Interviewer: The target is the cytotoxic translational repressor of a toxin-antitoxin stability system from Thermodesulfobacteriota: MKWIVTYSKKAGKQYDALPPSVQDRLDLLTAELELLGPNRYNWKNYSKLEGSTQRYHCHIKKGKPTYVAVWEVVDNRVRLLEVTYVGTHEKAPY

The starting minibinder is: SMLEALRQMAKEDIDEGRRLARKMLRLADRLGEPETELIISLLRFFLAVIDGEDPSEARRQAVSMMTPEDKRENLETMEKLKREFQQ

The two are predicted to dock like this:
Amino acid sequence: MKWIVTYSKKAGKQYDALPPSVQDRLDLLTAELELLGPNRYNWKNYSKLEGSTQRYHCHIKKGKPTYVAVWEVVDNRVRLLEVTYVGTHEKAPY
Amino acid sequence: SMLEALRQMAKEDIDEGRRLARKMLRLADRLGEPETELIISLLRFFLAVIDGEDPSEARRQAVSMMTPEDKRENLETMEKLKREFQQ
């Protein structure tokens, strides 16, 4: 079934500041997260991040700068995940 | 796979399946990148099927781009969609 995808307050503000082309890519990623869940193997540099939580990332748009997204499975039983960072690779929280 | 998830969603709520597929198609098409071409063709196939239109062109385009792995993931679902929504 469908996943519930939320943006943290921080990630929502980051989204609003993104270039339109990056926002479009992120909208596609969000739709895929809703339909298919947190494992986005088809996105560039997709990987699970180290740590005790189920955090994931991928590259949204390569370039100067490269943009990335980070999301976390909040509760697998109810299919809830949260996008916690959208922004440049340089400032990513990993 | 995306197509299987859309099939299951449309069986439960065809309007939601259509809405999400249309959203994804618009976004992928707007990006205009080679790596989204298979996804676009699969979404066009899905929409043609659930809207009662001829899916043959979208099917041909999708199949022409499939690796063997893509075929394993998608061909059966494509046939199921046609049977379930177009008889």

Designer: Every structure and binding effect here comes from a model's predictions, with nothing measured in an assay.

Interviewer: With Met2Arg in the binder's first helix, is binding tightened or loosened?

Designer: Seemingly neither, as modelled. Met2 only grazes target Leu35 and Leu36, while arginine rests against Leu36 and forms a salt bridge with target Glu32. Binder Ala5 and Leu31 also pick up target Leu36 and Leu28, respectively. The added contacts bring no clear benefit, so Met2 stays.

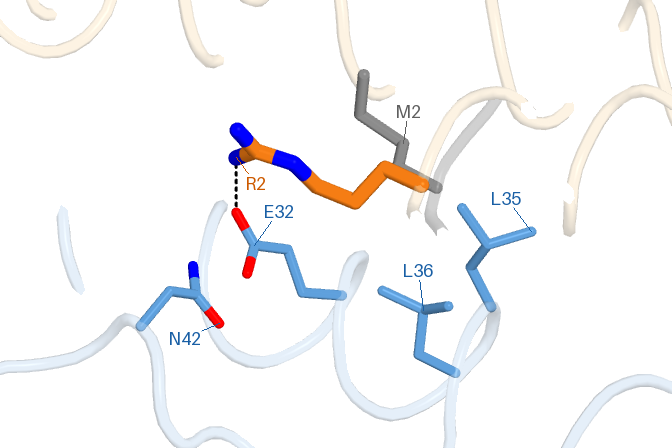
Met2Arg near target Glu32, Leu35 and Leu36, with the old side chain gray, the new one orange and target residues blue. The close-ups each come from a single predicted structure, whose polar contacts are dashed; the text goes by what most predictions agree on, which may be fewer bonds.

Interviewer: Tell me whether Leu31Trp, in helix 2, binds better or worse than the baseline.

Designer: Far worse, the model predicts. Binder Leu31 lies against target Arg25, but tryptophan cannot be placed reliably. Its large ring may not fit there, and we keep leucine.

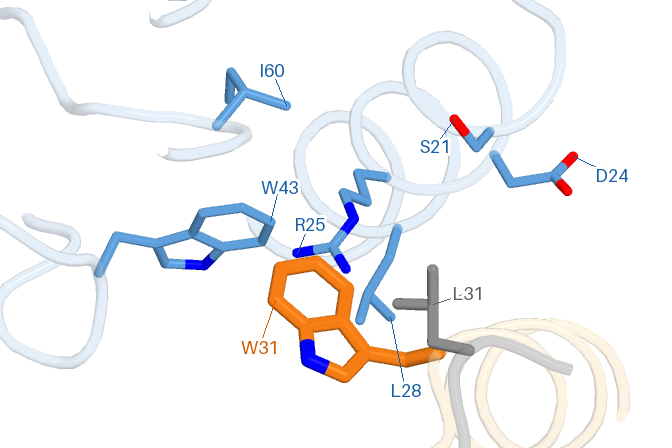
Leu31Trp with target Asp24, Arg25, Leu28 and Trp43.

Interviewer: Would Met9Tyr, in helix 1, disrupt binding?

Designer: Yes, predicted binding suffers, so Met9 stays. Methionine nestles against target Lys2 and Leu35, whereas tyrosine's position is uncertain. A rigid ring may be a poor substitute for that flexible chain.

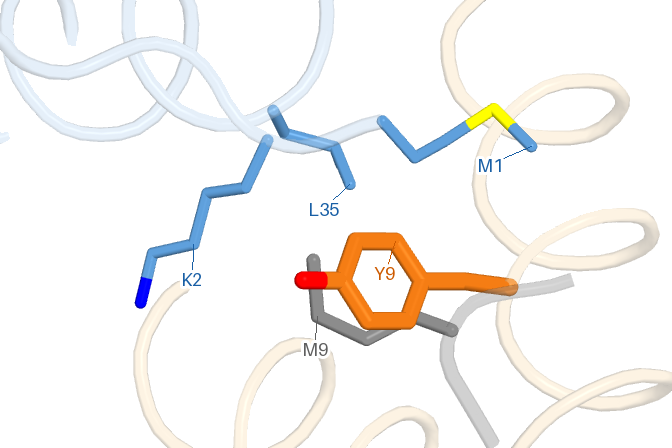
Met9Tyr with target Met1, Lys2 and Leu35.

Interviewer: Is the variant with Glu33Asp and Glu37Asn a stronger binder?

Designer: No, it is expected to bind about as well. In the binder's loop, the shorter Asp33 preserves the salt bridge to target Arg25. Position 37, in helix 3, has no lasting target contact either way. Neither mutation is kept.

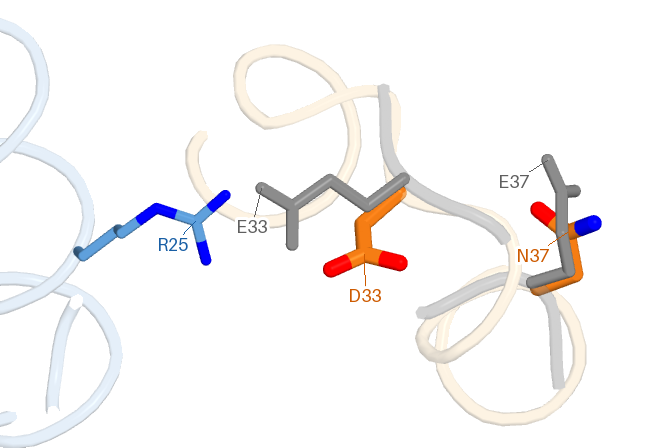
Glu33Asp and Glu37Asn with target Arg25.

Interviewer: For Leu31Ile, which way does binding move, if at all?

Designer: Sharply upward in the prediction, making this the new baseline. Where leucine meets target Arg25, isoleucine sits against Asp24, Arg25 and Leu28. The two are equal in size, so branching nearer the backbone probably gives a better fit to this target helix.

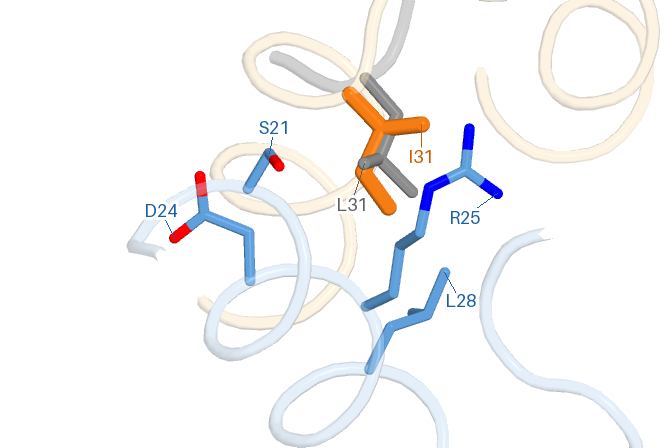
Leu31Ile with target Asp24, Arg25 and Leu28.

Interviewer: Does binding rise after Met2Val?

Designer: No, computed binding falls, and the mutation is dropped. Both side chains merely brush target Leu35 and Leu36, so the contacts don't explain the decline.

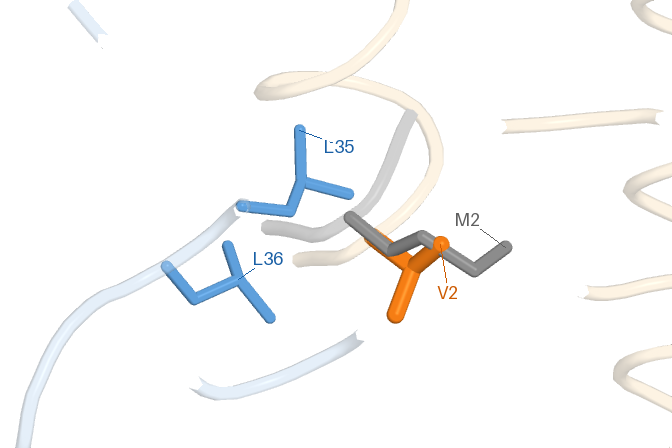
Met2Val with target Leu35 and Leu36.

Interviewer: With Met9Ala and Arg30Asn together, is binding tightened or loosened?

Designer: Greatly loosened, by the look of the model. Alanine no longer reaches target Lys2 and Leu35. In helix 2, asparagine gives up arginine's packing and salt bridge with target Asp24, leaving only a faint touch. Binder Leu20 also loses target Leu35, and binder Met24 loses target Ala31. We can't divide the blame between the mutations, and both are discarded.

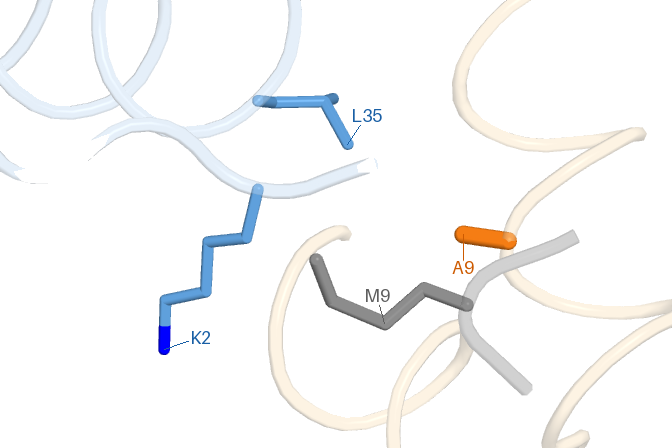
Met9Ala with target Lys2 and Leu35.

Interviewer: Tell me whether Glu33Trp leaves binding better or worse than the baseline.

Designer: Worse, as predicted. Tryptophan leans on target Arg25 and Trp43 but cannot make glutamate's salt bridge to Arg25. The packing apparently doesn't repay the lost charge pair, so Glu33 remains.

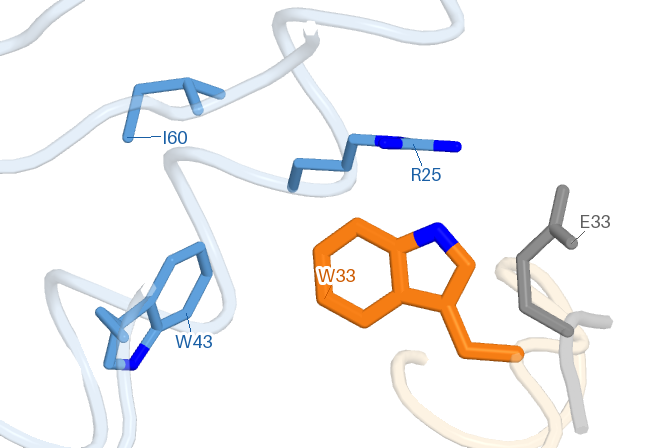
Glu33Trp with target Arg25, Trp43 and Ile60.

Interviewer: Would Met9Val with Glu35Lys disrupt binding?

Designer: Yes, modelled binding weakens. Valine still reaches target Lys2 but misses Leu35. In binder helix 3, Glu35 skims target Arg25, while lysine makes no consistent contact. Binder Leu20 and Ile31 also lose target Leu35 and Asp24, respectively. Either the shorter side chain or the reversed charge could be responsible, and neither is kept.

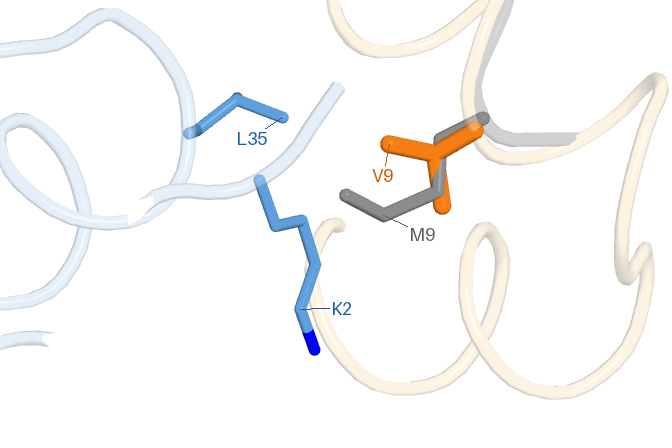
Met9Val with target Lys2 and Leu35.

Interviewer: Is the Glu33Lys variant a stronger binder?

Designer: No, it's predicted to be weaker, and the baseline holds. The salt bridge with target Arg25 disappears, and lysine finds no other partner. Since aspartate is tolerated here while tryptophan and lysine are not, negative charge seems to be what matters.

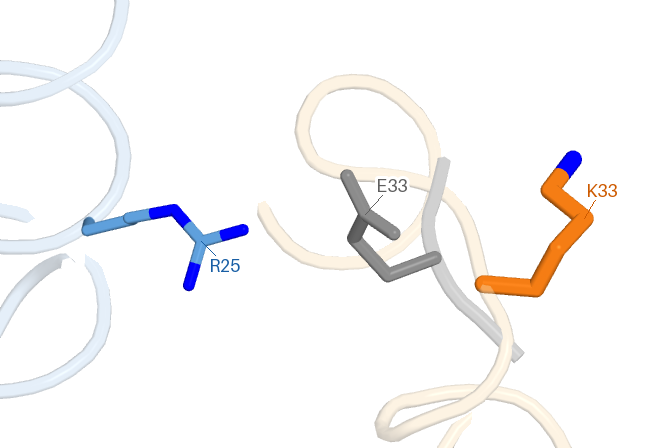
Glu33Lys with target Arg25.

Interviewer: For Gln8Glu with Leu20His, what is the direction of any change?

Designer: Upward: predicted binding improves, and both join the baseline. Position 8, in helix 1, has no stable target contact before or after. In helix 2, histidine retains leucine's contacts with target Ala31 and Leu35, adds Glu34, and hydrogen-bonds to the backbone of Ala31. Binder Lys23 also gains a salt bridge with target Glu34. A ring that can both pack and hydrogen-bond plausibly suits this partly polar patch, though the two mutations' effects aren't separated.

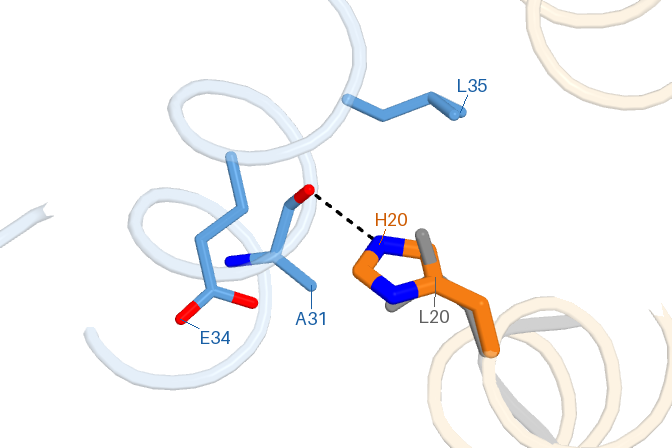
Leu20His with target Ala31, Glu34 and Leu35.

Interviewer: Determine whether binding rises after Ile39Met, in helix 3.

Designer: Yes, it rises in the model, and the mutation is carried forward. Isoleucine hardly reaches target Glu32, whereas methionine settles against target Leu28. Its longer, flexible chain probably helps cover that hydrophobic residue.

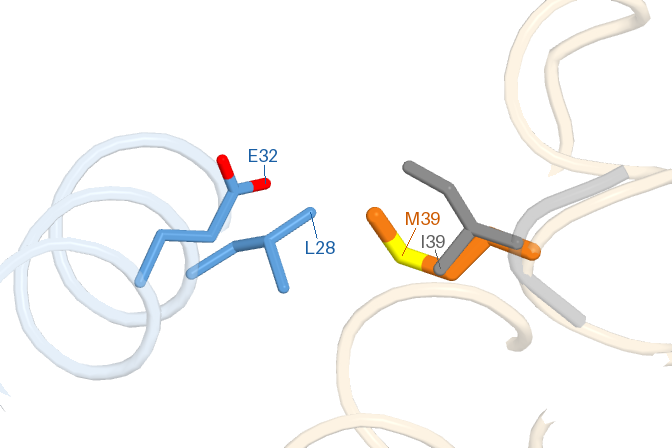
Ile39Met with target Leu28 and Glu32.

Interviewer: With Leu27Tyr and Glu33Tyr, is binding tightened or loosened?

Designer: Loosened, going by the prediction. In helix 2, Tyr27 keeps leucine's contacts with target Asp27 and Leu28 and adds Ala31. But Tyr33 forfeits the salt bridge to target Arg25, and binder Met24 loses target Leu28. Removing the acid could account for the decline, so the effect of Tyr27 alone is unclear. Both are set aside.

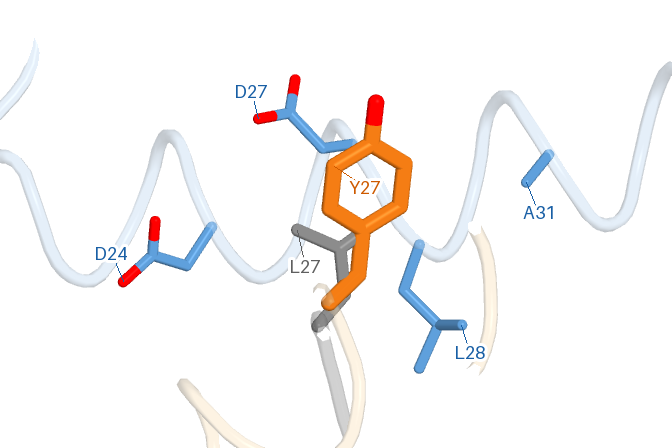
Leu27Tyr with target Asp27, Leu28 and Ala31.

Interviewer: Tell me whether Thr36Asn, in helix 3, binds better or worse than the baseline.

Designer: Better, according to the model, so it is adopted. Threonine has no persistent target contact, and asparagine only grazes target Leu28. So light a touch doesn't explain the gain.

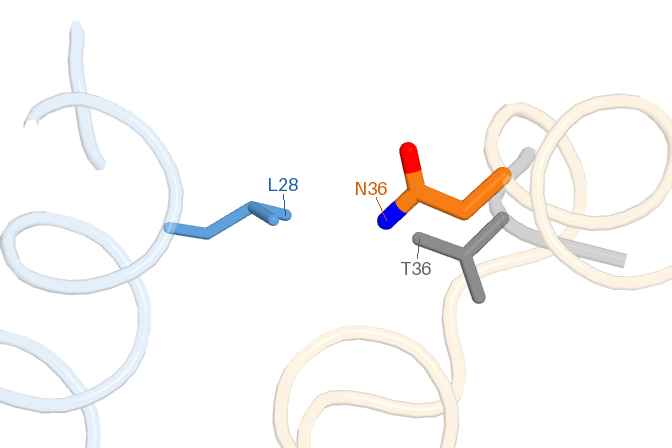
Thr36Asn with target Leu28.

Interviewer: Would Leu27Met disrupt binding?

Designer: Yes, binding is expected to weaken. In this baseline, binder Leu27 touches target Asp24, Asp27 and Leu28. Methionine lets go of Asp24, and binder Met24 loses target Ala31. Leucine's branched shape may fill this space better, and it stays.

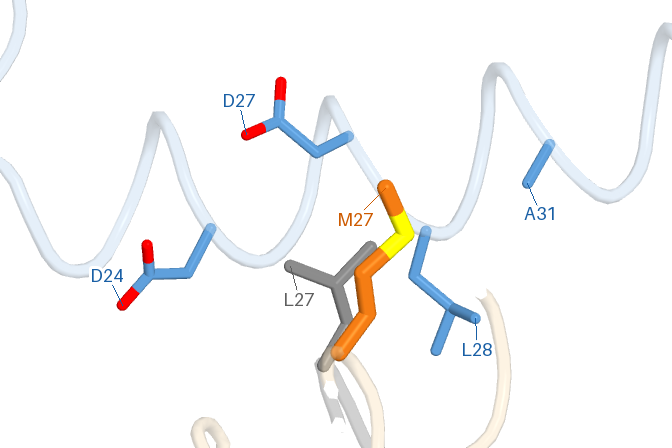
Leu27Met with target Asp24, Asp27, Leu28 and Ala31.

Interviewer: Is the Ile31Leu variant a stronger binder?

Designer: No, restoring leucine gives a weaker binder in the model. Both side chains contact target Asp24, Arg25 and Leu28, but with leucine, binder Met24 loses target Ala31 and binder Leu27 loses target Asp24. This suggests that isoleucine's advantage includes how it seats the rest of helix 2. Ile31 stays.

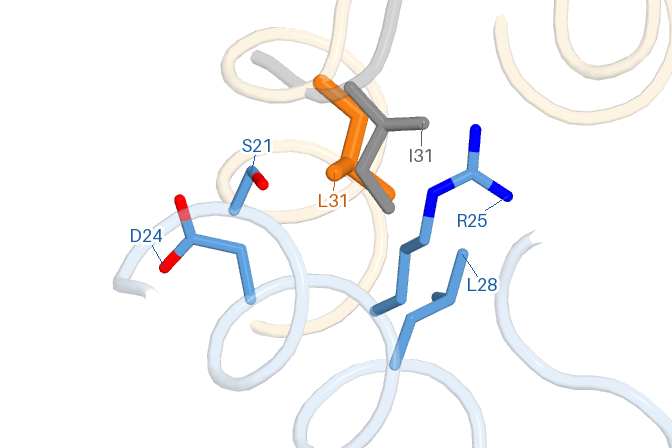
Ile31Leu with target Asp24, Arg25 and Leu28.

Interviewer: Which design comes out best overall?

Designer: The one carrying Gln8Glu, Leu20His, Leu31Ile, Thr36Asn and Ile39Met. Its interface is modelled with confidence, and it is predicted to bind far better than the start: SMLEALREMAKEDIDEGRRHARKMLRLADRIGEPENELMISLLRFFLAVIDGEDPSEARRQAVSMMTPEDKRENLETMEKLKREFQQ

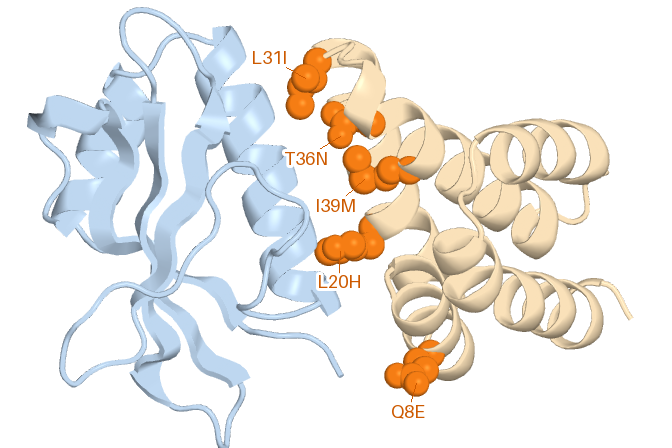
The final complex, with the target pale blue, the binder pale orange and side chains that differ from the start as orange spheres.

Interviewer: What does this target want from a binder?

Designer: The predictions favor closely fitted hydrophobic side chains along the target's helical face from Asp24 to Leu35. Binder helix 2 carries most of the interface, with Met24, Leu27 and the beta-branched Ile31 gathered around target Leu28, joined by Met39 from helix 3. From helix 1, Ala5, Leu6 and the long, flexible Met9 cover target Leu35.

Around that core, they favor complementary charges: binder Glu16 with target Lys2, binder Lys23 with target Glu34, binder Arg30 with target Asp24, and an acid at binder position 33 with target Arg25. They also favor the packing, hydrogen-bonding His20, at least alongside Glu8, and Asn36 for reasons the contacts leave open.

They argue against removing the acid at binder position 33, shortening Met9 or giving it a ring, and placing tryptophan at 31 or valine at 2. Even mild swaps such as Leu27Met and Ile31Leu lower predicted binding, so the core appears to need side chains matched in shape as well as hydrophobicity.